# Designing a minibinder against 3'-phosphatase, 5'-polynucleotide kinase

The site on this target, 3'-phosphatase, 5'-polynucleotide kinase, poses two chemical problems at once: a strand offers backbone groups that need hydrogen-bond partners, while neighbouring helices present a mix of greasy and polar side chains. A 91-residue minibinder has to suit both.

Target sequence: MSKMLYIVRGLPGSGKSTLASALSLEGLYPHFENDMFWYDDDGNYNWDASKVTLAAKWCKDNVEDMMRMGYDRIVVSNTFTKEKYVQEYIDMAISHRYSYTVIVVENRHGSKSIHDVPDRVVDRMERQLKNCIKLK

Starting binder: MSERFEKLYEIAKEVLKELAKKHPEFPSDPDGIYIDYLIDIRGEEEPVVVIVIYASPKRAAELIDEFNEAVSKKDPSPFSINFRVIDSENQ

All structures and outcomes here are computed predictions, with no experiment behind them.

Initially, the binder's third strand pairs with target Y100 to E106, and its second helix lies against target L19, A22, L23 and I103. Substitutions are always in the binder. Each variant is built on, and compared with, the best design so far, replacing it only if predicted to be better.

## Variant 1

True or false: I39E, I64M and N68W together strengthen binding? False; predicted binding gets much weaker. On the second helix, M64 adds target L19 to its I103 contact, and W68 adds target T101 to M4. First-strand position 39 stays marginal. The binder shifts and its V85 leaves target L19, suggesting that the added bulk displaces it.

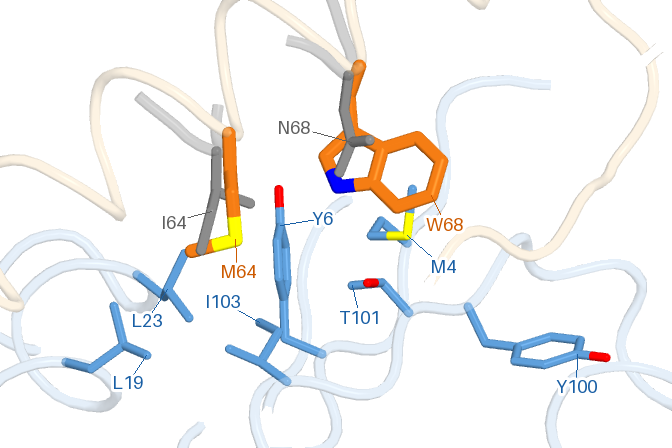
N68W and I64M near target M4, L19, T101 and I103, with old side chains gray, new ones orange and target residues blue. Only one of the repeated predictions is pictured each time, with dashes for its possible hydrogen bonds; some don't hold up in repeat predictions, and the text doesn't count them.

## Variant 2

Are Y34F and I39L good or bad for binding? Neither, the prediction says. These first-strand positions only graze target Q128, Q87 and R124 beforehand and make no lasting contact afterwards, so there is probably little to lose.

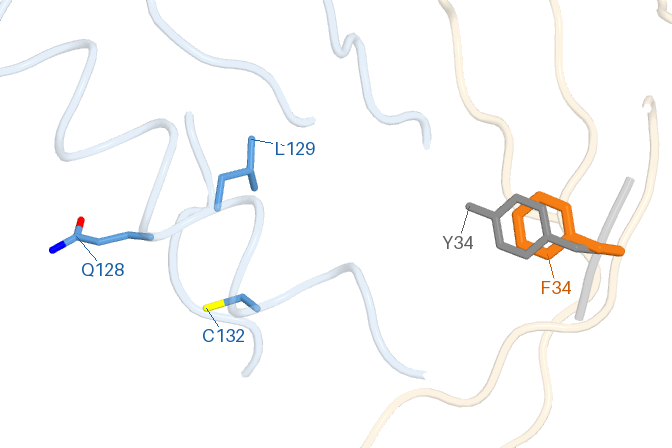
Y34F near target Q128, L129 and C132.

## Variant 3

What effect do D36V, P78A and F83A have? A very unfavourable one: predicted binding suffers, and no reliable bound arrangement emerges. Binder D36 and P78 were peripheral, whereas F83, on the pairing strand, covered target T101 and I103. Losing that ring is the likeliest cause, though it is not isolated.

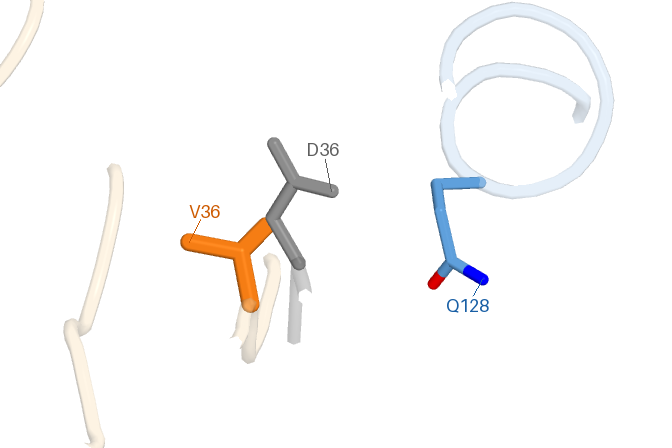
D36V near target Q128, with the variant laid onto the earlier design's pose.

## Variant 4

True or false: I39F, D65R and S80K strengthen binding? False; predicted binding weakens. Binder D65, on the second helix, had a hydrogen bond to target Y6 and a salt bridge with R73. Arginine bonds to the target's A22 backbone instead and puts positive charge beside R73, a plausible penalty. Binder K80 still touches target Y100, position 39 remains marginal, and the binder shifts.

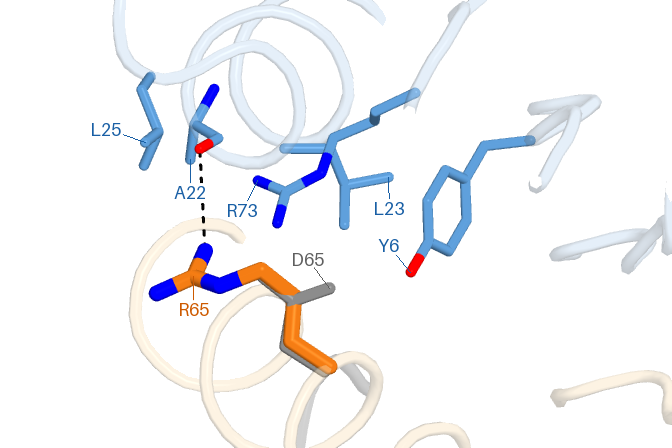
D65R near target Y6, A22 and R73.

## Variant 5

Good or bad for binding: L38M, I39M and N82H? Good, by prediction, and all three carry forward. On the first strand, M38 rests against target E83 and I90, where leucine had no stable contact, and M39 gains a backbone hydrogen bond to target E83. Binder H82 stays against target V102 but loses asparagine's hydrogen bond. Flexible methionine reaching another target helix may outweigh this and other losses along the pairing strand.

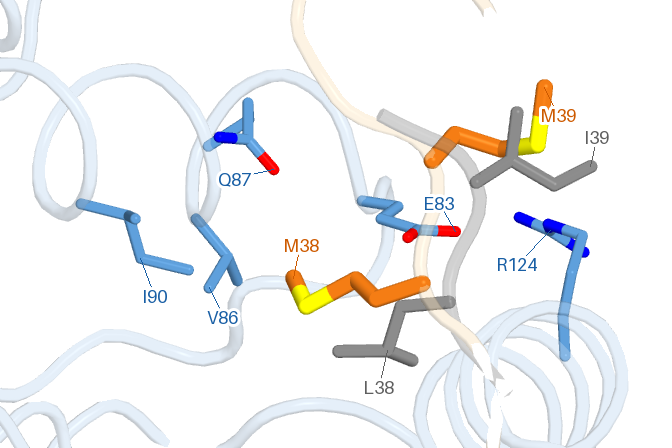
L38M and I39M near target E83, V86, Q87 and I90.

## Variant 6

How do A60I and I64F affect binding? Very unfavourably, in the prediction. Binder I60 now presses on target L19, and F64 reaches beyond target I103 to Y6 and L23. But the binder shifts, separating its P57 from target G15 and its D65 from target Y6. The larger side chains may prevent the helix from seating properly.

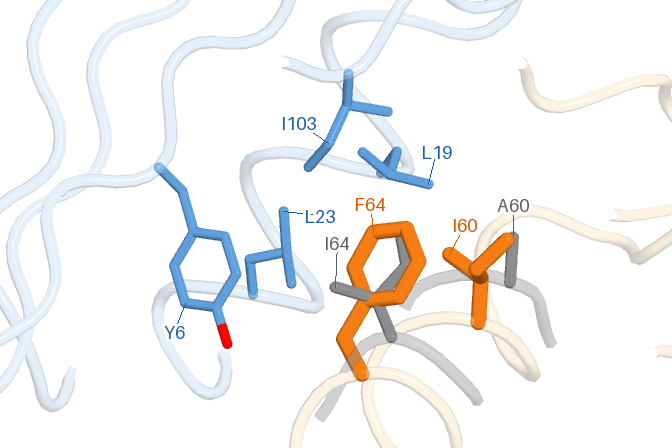
I64F and A60I near target Y6, L19, L23 and I103.

## Variant 7

True or false: A61V with D87N strengthens binding? False; it is predicted to weaken. Helical V61 adds target L19 to alanine's A22 and L23 contacts. At the pairing strand's end, N87 trades a bond to target N107 for bonds to the S14, E106 and R108 backbones. These gains do not explain the decline, although branched valine may fit the helix contact poorly.

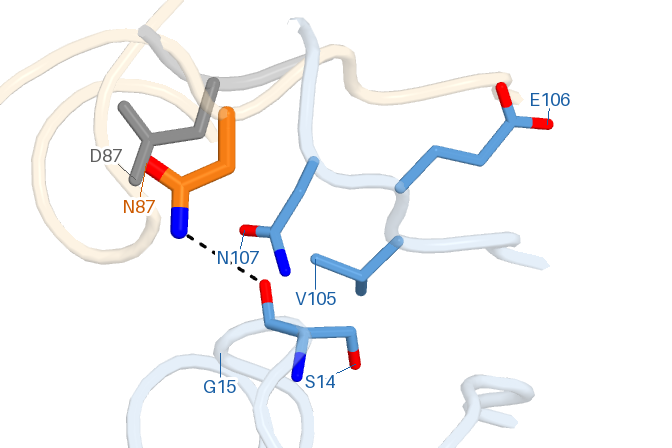
D87N near target S14, E106 and N107, with the old binder laid onto the new pose.

## Variant 8

Do M39I and I86Y help or harm binding? Neither, by prediction. Binder position 39 loses its bond to target E83, while Y86, on the pairing strand, settles against target E106, which isoleucine only brushed. Either both effects are small or they cancel.

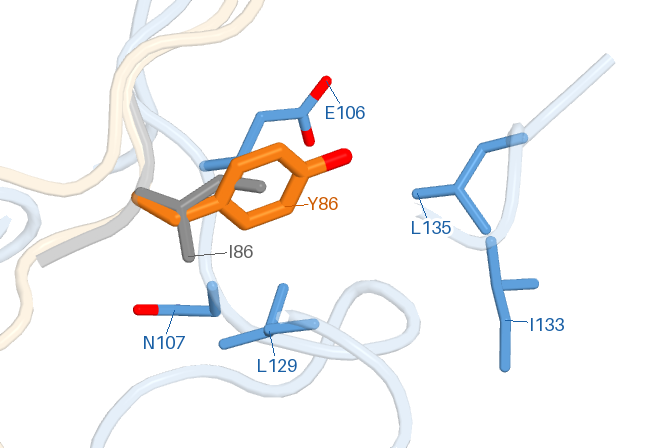
I86Y near target E106 and N107, with the old binder laid onto the new pose.

## Variant 9

What do D36Q, E45D and V85F do to binding? Predicted binding suffers greatly. Binder Q36 bonds to the target's I133 and K134 backbones, but shortening E45 removes its salt bridge with target K134. Binder F85 keeps its strand pairing and adds target V105, while binder P57 leaves target G15. The ring may crowd the neighbouring helix.

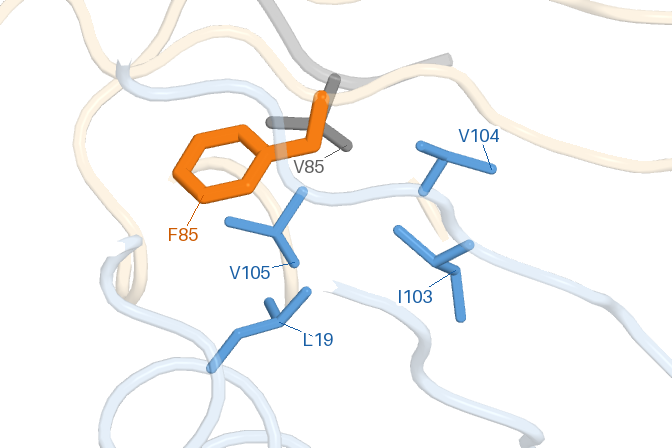
V85F near target L19, I103, V104 and V105.

## Variant 10

True or false: A61L and P76G strengthen binding? False; predicted binding falls sharply, with no dependable placement of the binder. Its A61 sat against target A22 and L23, where leucine may not fit. Loop residue P76 hardly met the target, but glycine could also loosen the fold.

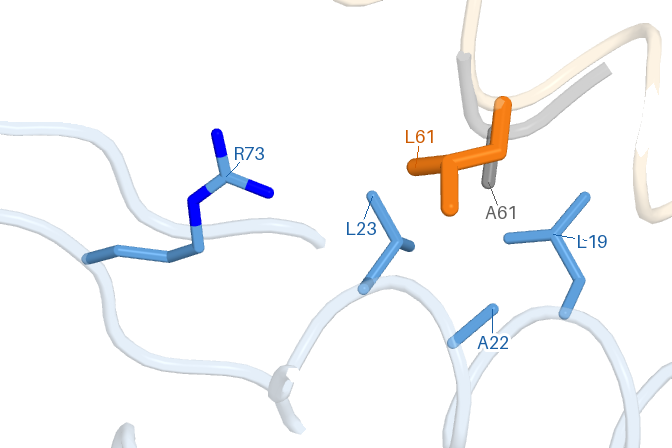
A61L near target L19, A22, L23 and R73.

## Variant 11

Are P57R and F83H good or bad for binding? Very bad, by prediction. Helical R57 keeps proline's contacts with target G15, T18 and L19 and adds S14 and V105. Binder H83 retains its strand pairing and target I103 contact. Contacts alone explain little, but both substitutions put polar groups against greasy surface.

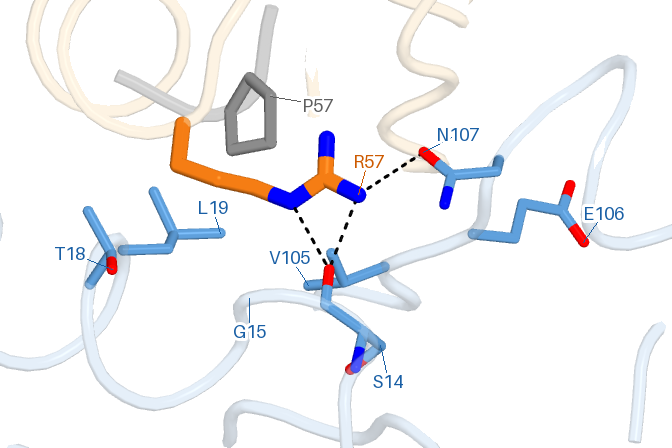
P57R near target S14, G15, T18, L19 and V105.

## Variant 12

How would you characterise A61V with S80D? Strongly unfavourable for predicted binding. Binder V61 again adds target L19, and D80 hydrogen-bonds to target Y100 without serine's bond to its backbone. Next door, binder F79 loses target M4, S99 and Y100, suggesting that this end of the pairing frays.

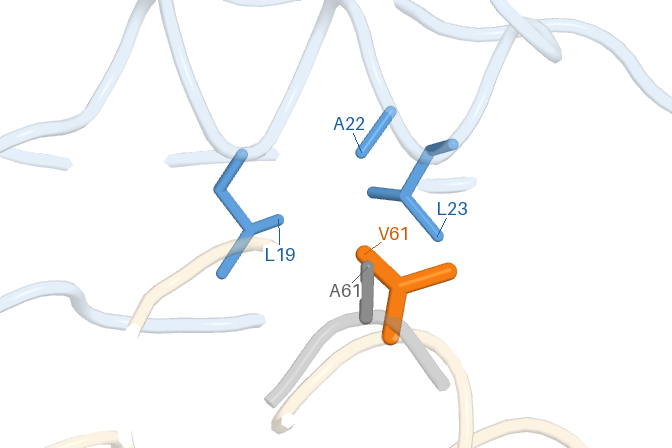
A61V near target L19, A22 and L23.

## Variant 13

True or false: E45K and N90E strengthen binding? False; predicted binding is essentially unchanged. Binder position 45, on the second strand, loses its salt bridge with target K134, and tail position 90 slips from target N107 and R108 to graze H109. These outlying contacts appear dispensable.

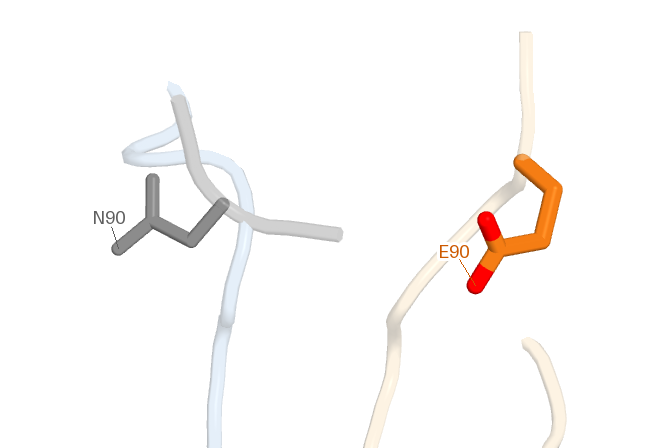
N90E, with the old binder laid onto the new pose and no target residue close enough to draw.

## Variant 14

Good or bad for binding: K58S and V85Y? The prediction is very bad. Helical position 58 is marginal either way. Binder Y85 stays paired and reaches target L19 and V105, but binder P57 loses target G15 and L19. As with phenylalanine, a ring here seems to push the helix away.

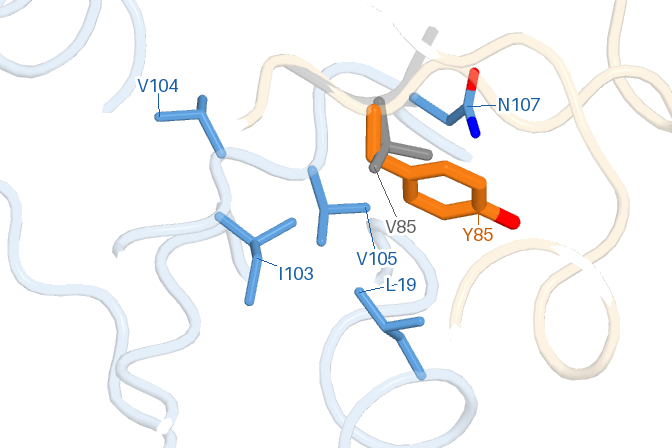
V85Y near target L19, I103, V104 and V105.

## Variant 15

What is the effect of Y34R, A61R and D65N? Predicted binding suffers severely. Binder position 34 loses target K136, and R61 brings a long, charged side chain against target A22 and L23. Binder N65 hydrogen-bonds to target Y6 and R73 but cannot form a salt bridge. Crowding and lost charge pairing could both contribute.

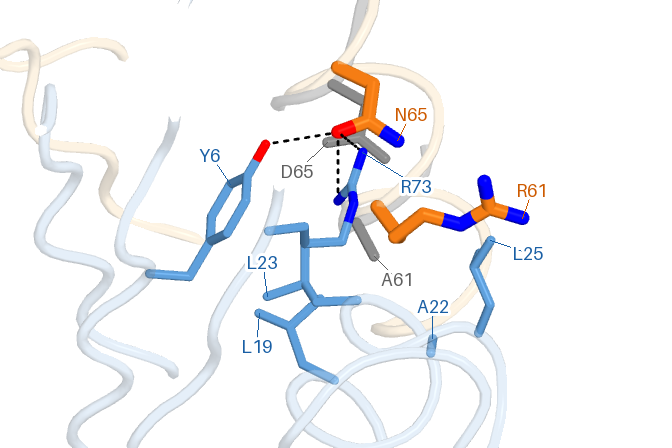
A61R and D65N near target Y6, A22, L23 and R73.

## Variant 16

True or false: D40S, P76A and I86Y strengthen binding? False; predicted binding stays about level, although the binder shifts. Its positions 40 and 76 have little target contact before or after, and Y86 lies against target E106 and R108. Tyrosine again seems tolerated without clear benefit.

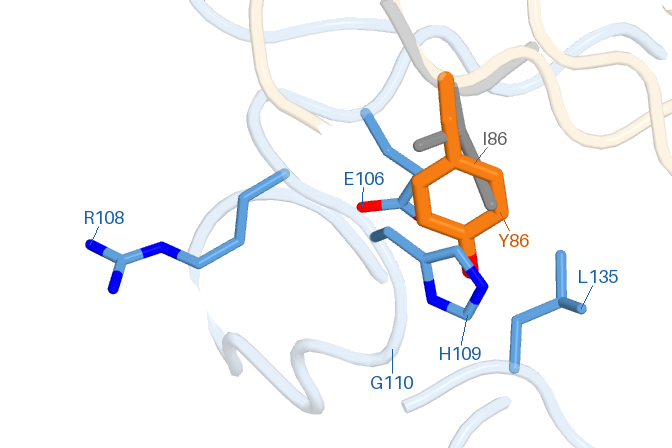
I86Y near target E106 and R108, with the old binder laid onto the new pose.

## Variant 17

Are I81L and D87N good or bad for binding? Good, by prediction, and both are kept. On the pairing strand, L81 exchanges a bond to target T101 for backbone pairing with Y100 and V102. Binder N87 bonds to the target's S14 and E106 backbones, and binder V85 gains target L19 and V105. Fuller pairing may explain the improvement. Since D87N also appears in variant 7, that decline may owe more to A61V.

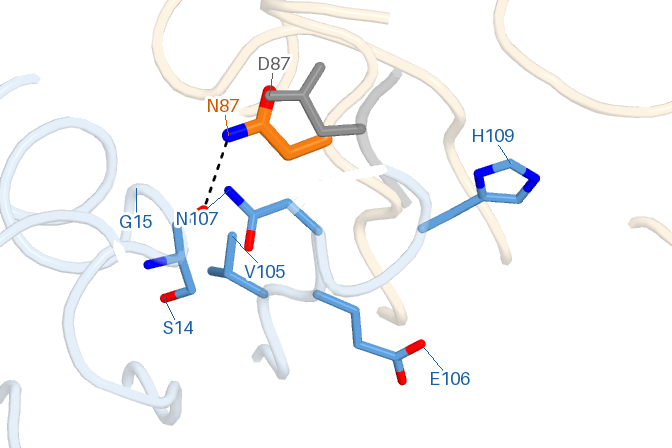
D87N near target S14, E106 and N107.

## What this target wants from a binder

The best design overall is variant 17, carrying L38M, I39M, I81L, N82H and D87N, and its predicted binding is far better than the start's.

Final binder: MSERFEKLYEIAKEVLKELAKKHPEFPSDPDGIYIDYMMDIRGEEEPVVVIVIYASPKRAAELIDEFNEAVSKKDPSPFSLHFRVINSENQ

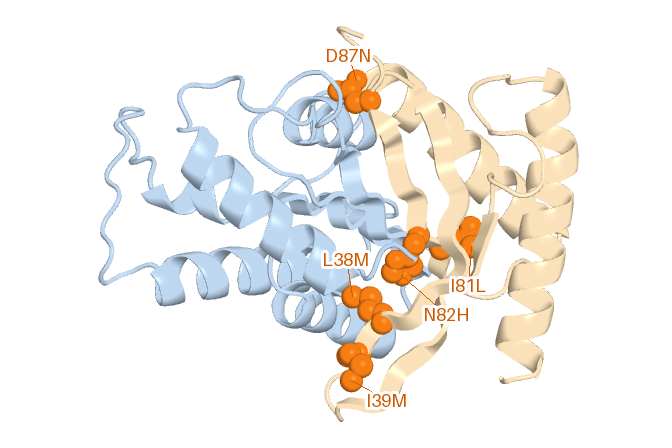
The final complex, with the target pale blue, the binder pale orange and side chains that differ from the start as orange spheres.

The predictions favour a binder strand, positions 79 to 87, paired with target Y100 to E106. It suits phenylalanines at 79 and 83 over target M4 and I103, compact valine at 85, and R84 opposite target E106. L81 and N87 help as a pair.

On the binder's helix, they favour proline at 57, alanine at 61, isoleucine at 64 and aspartate at 65, facing target Y6 and R73. Methionine at binder 38 adds a greasy contact with target V86 and I90, while binder positions 45, 86 and 90 seem tolerant.

Since substitutions always come in groups, individual blame remains an inference. Still, the predictions argue against enlarging binder positions 61 and 64, rings at 85, small or polar residues at 83, and positive charge beside target R73. Extra contacts seem useful only when helix and strand both stay seated.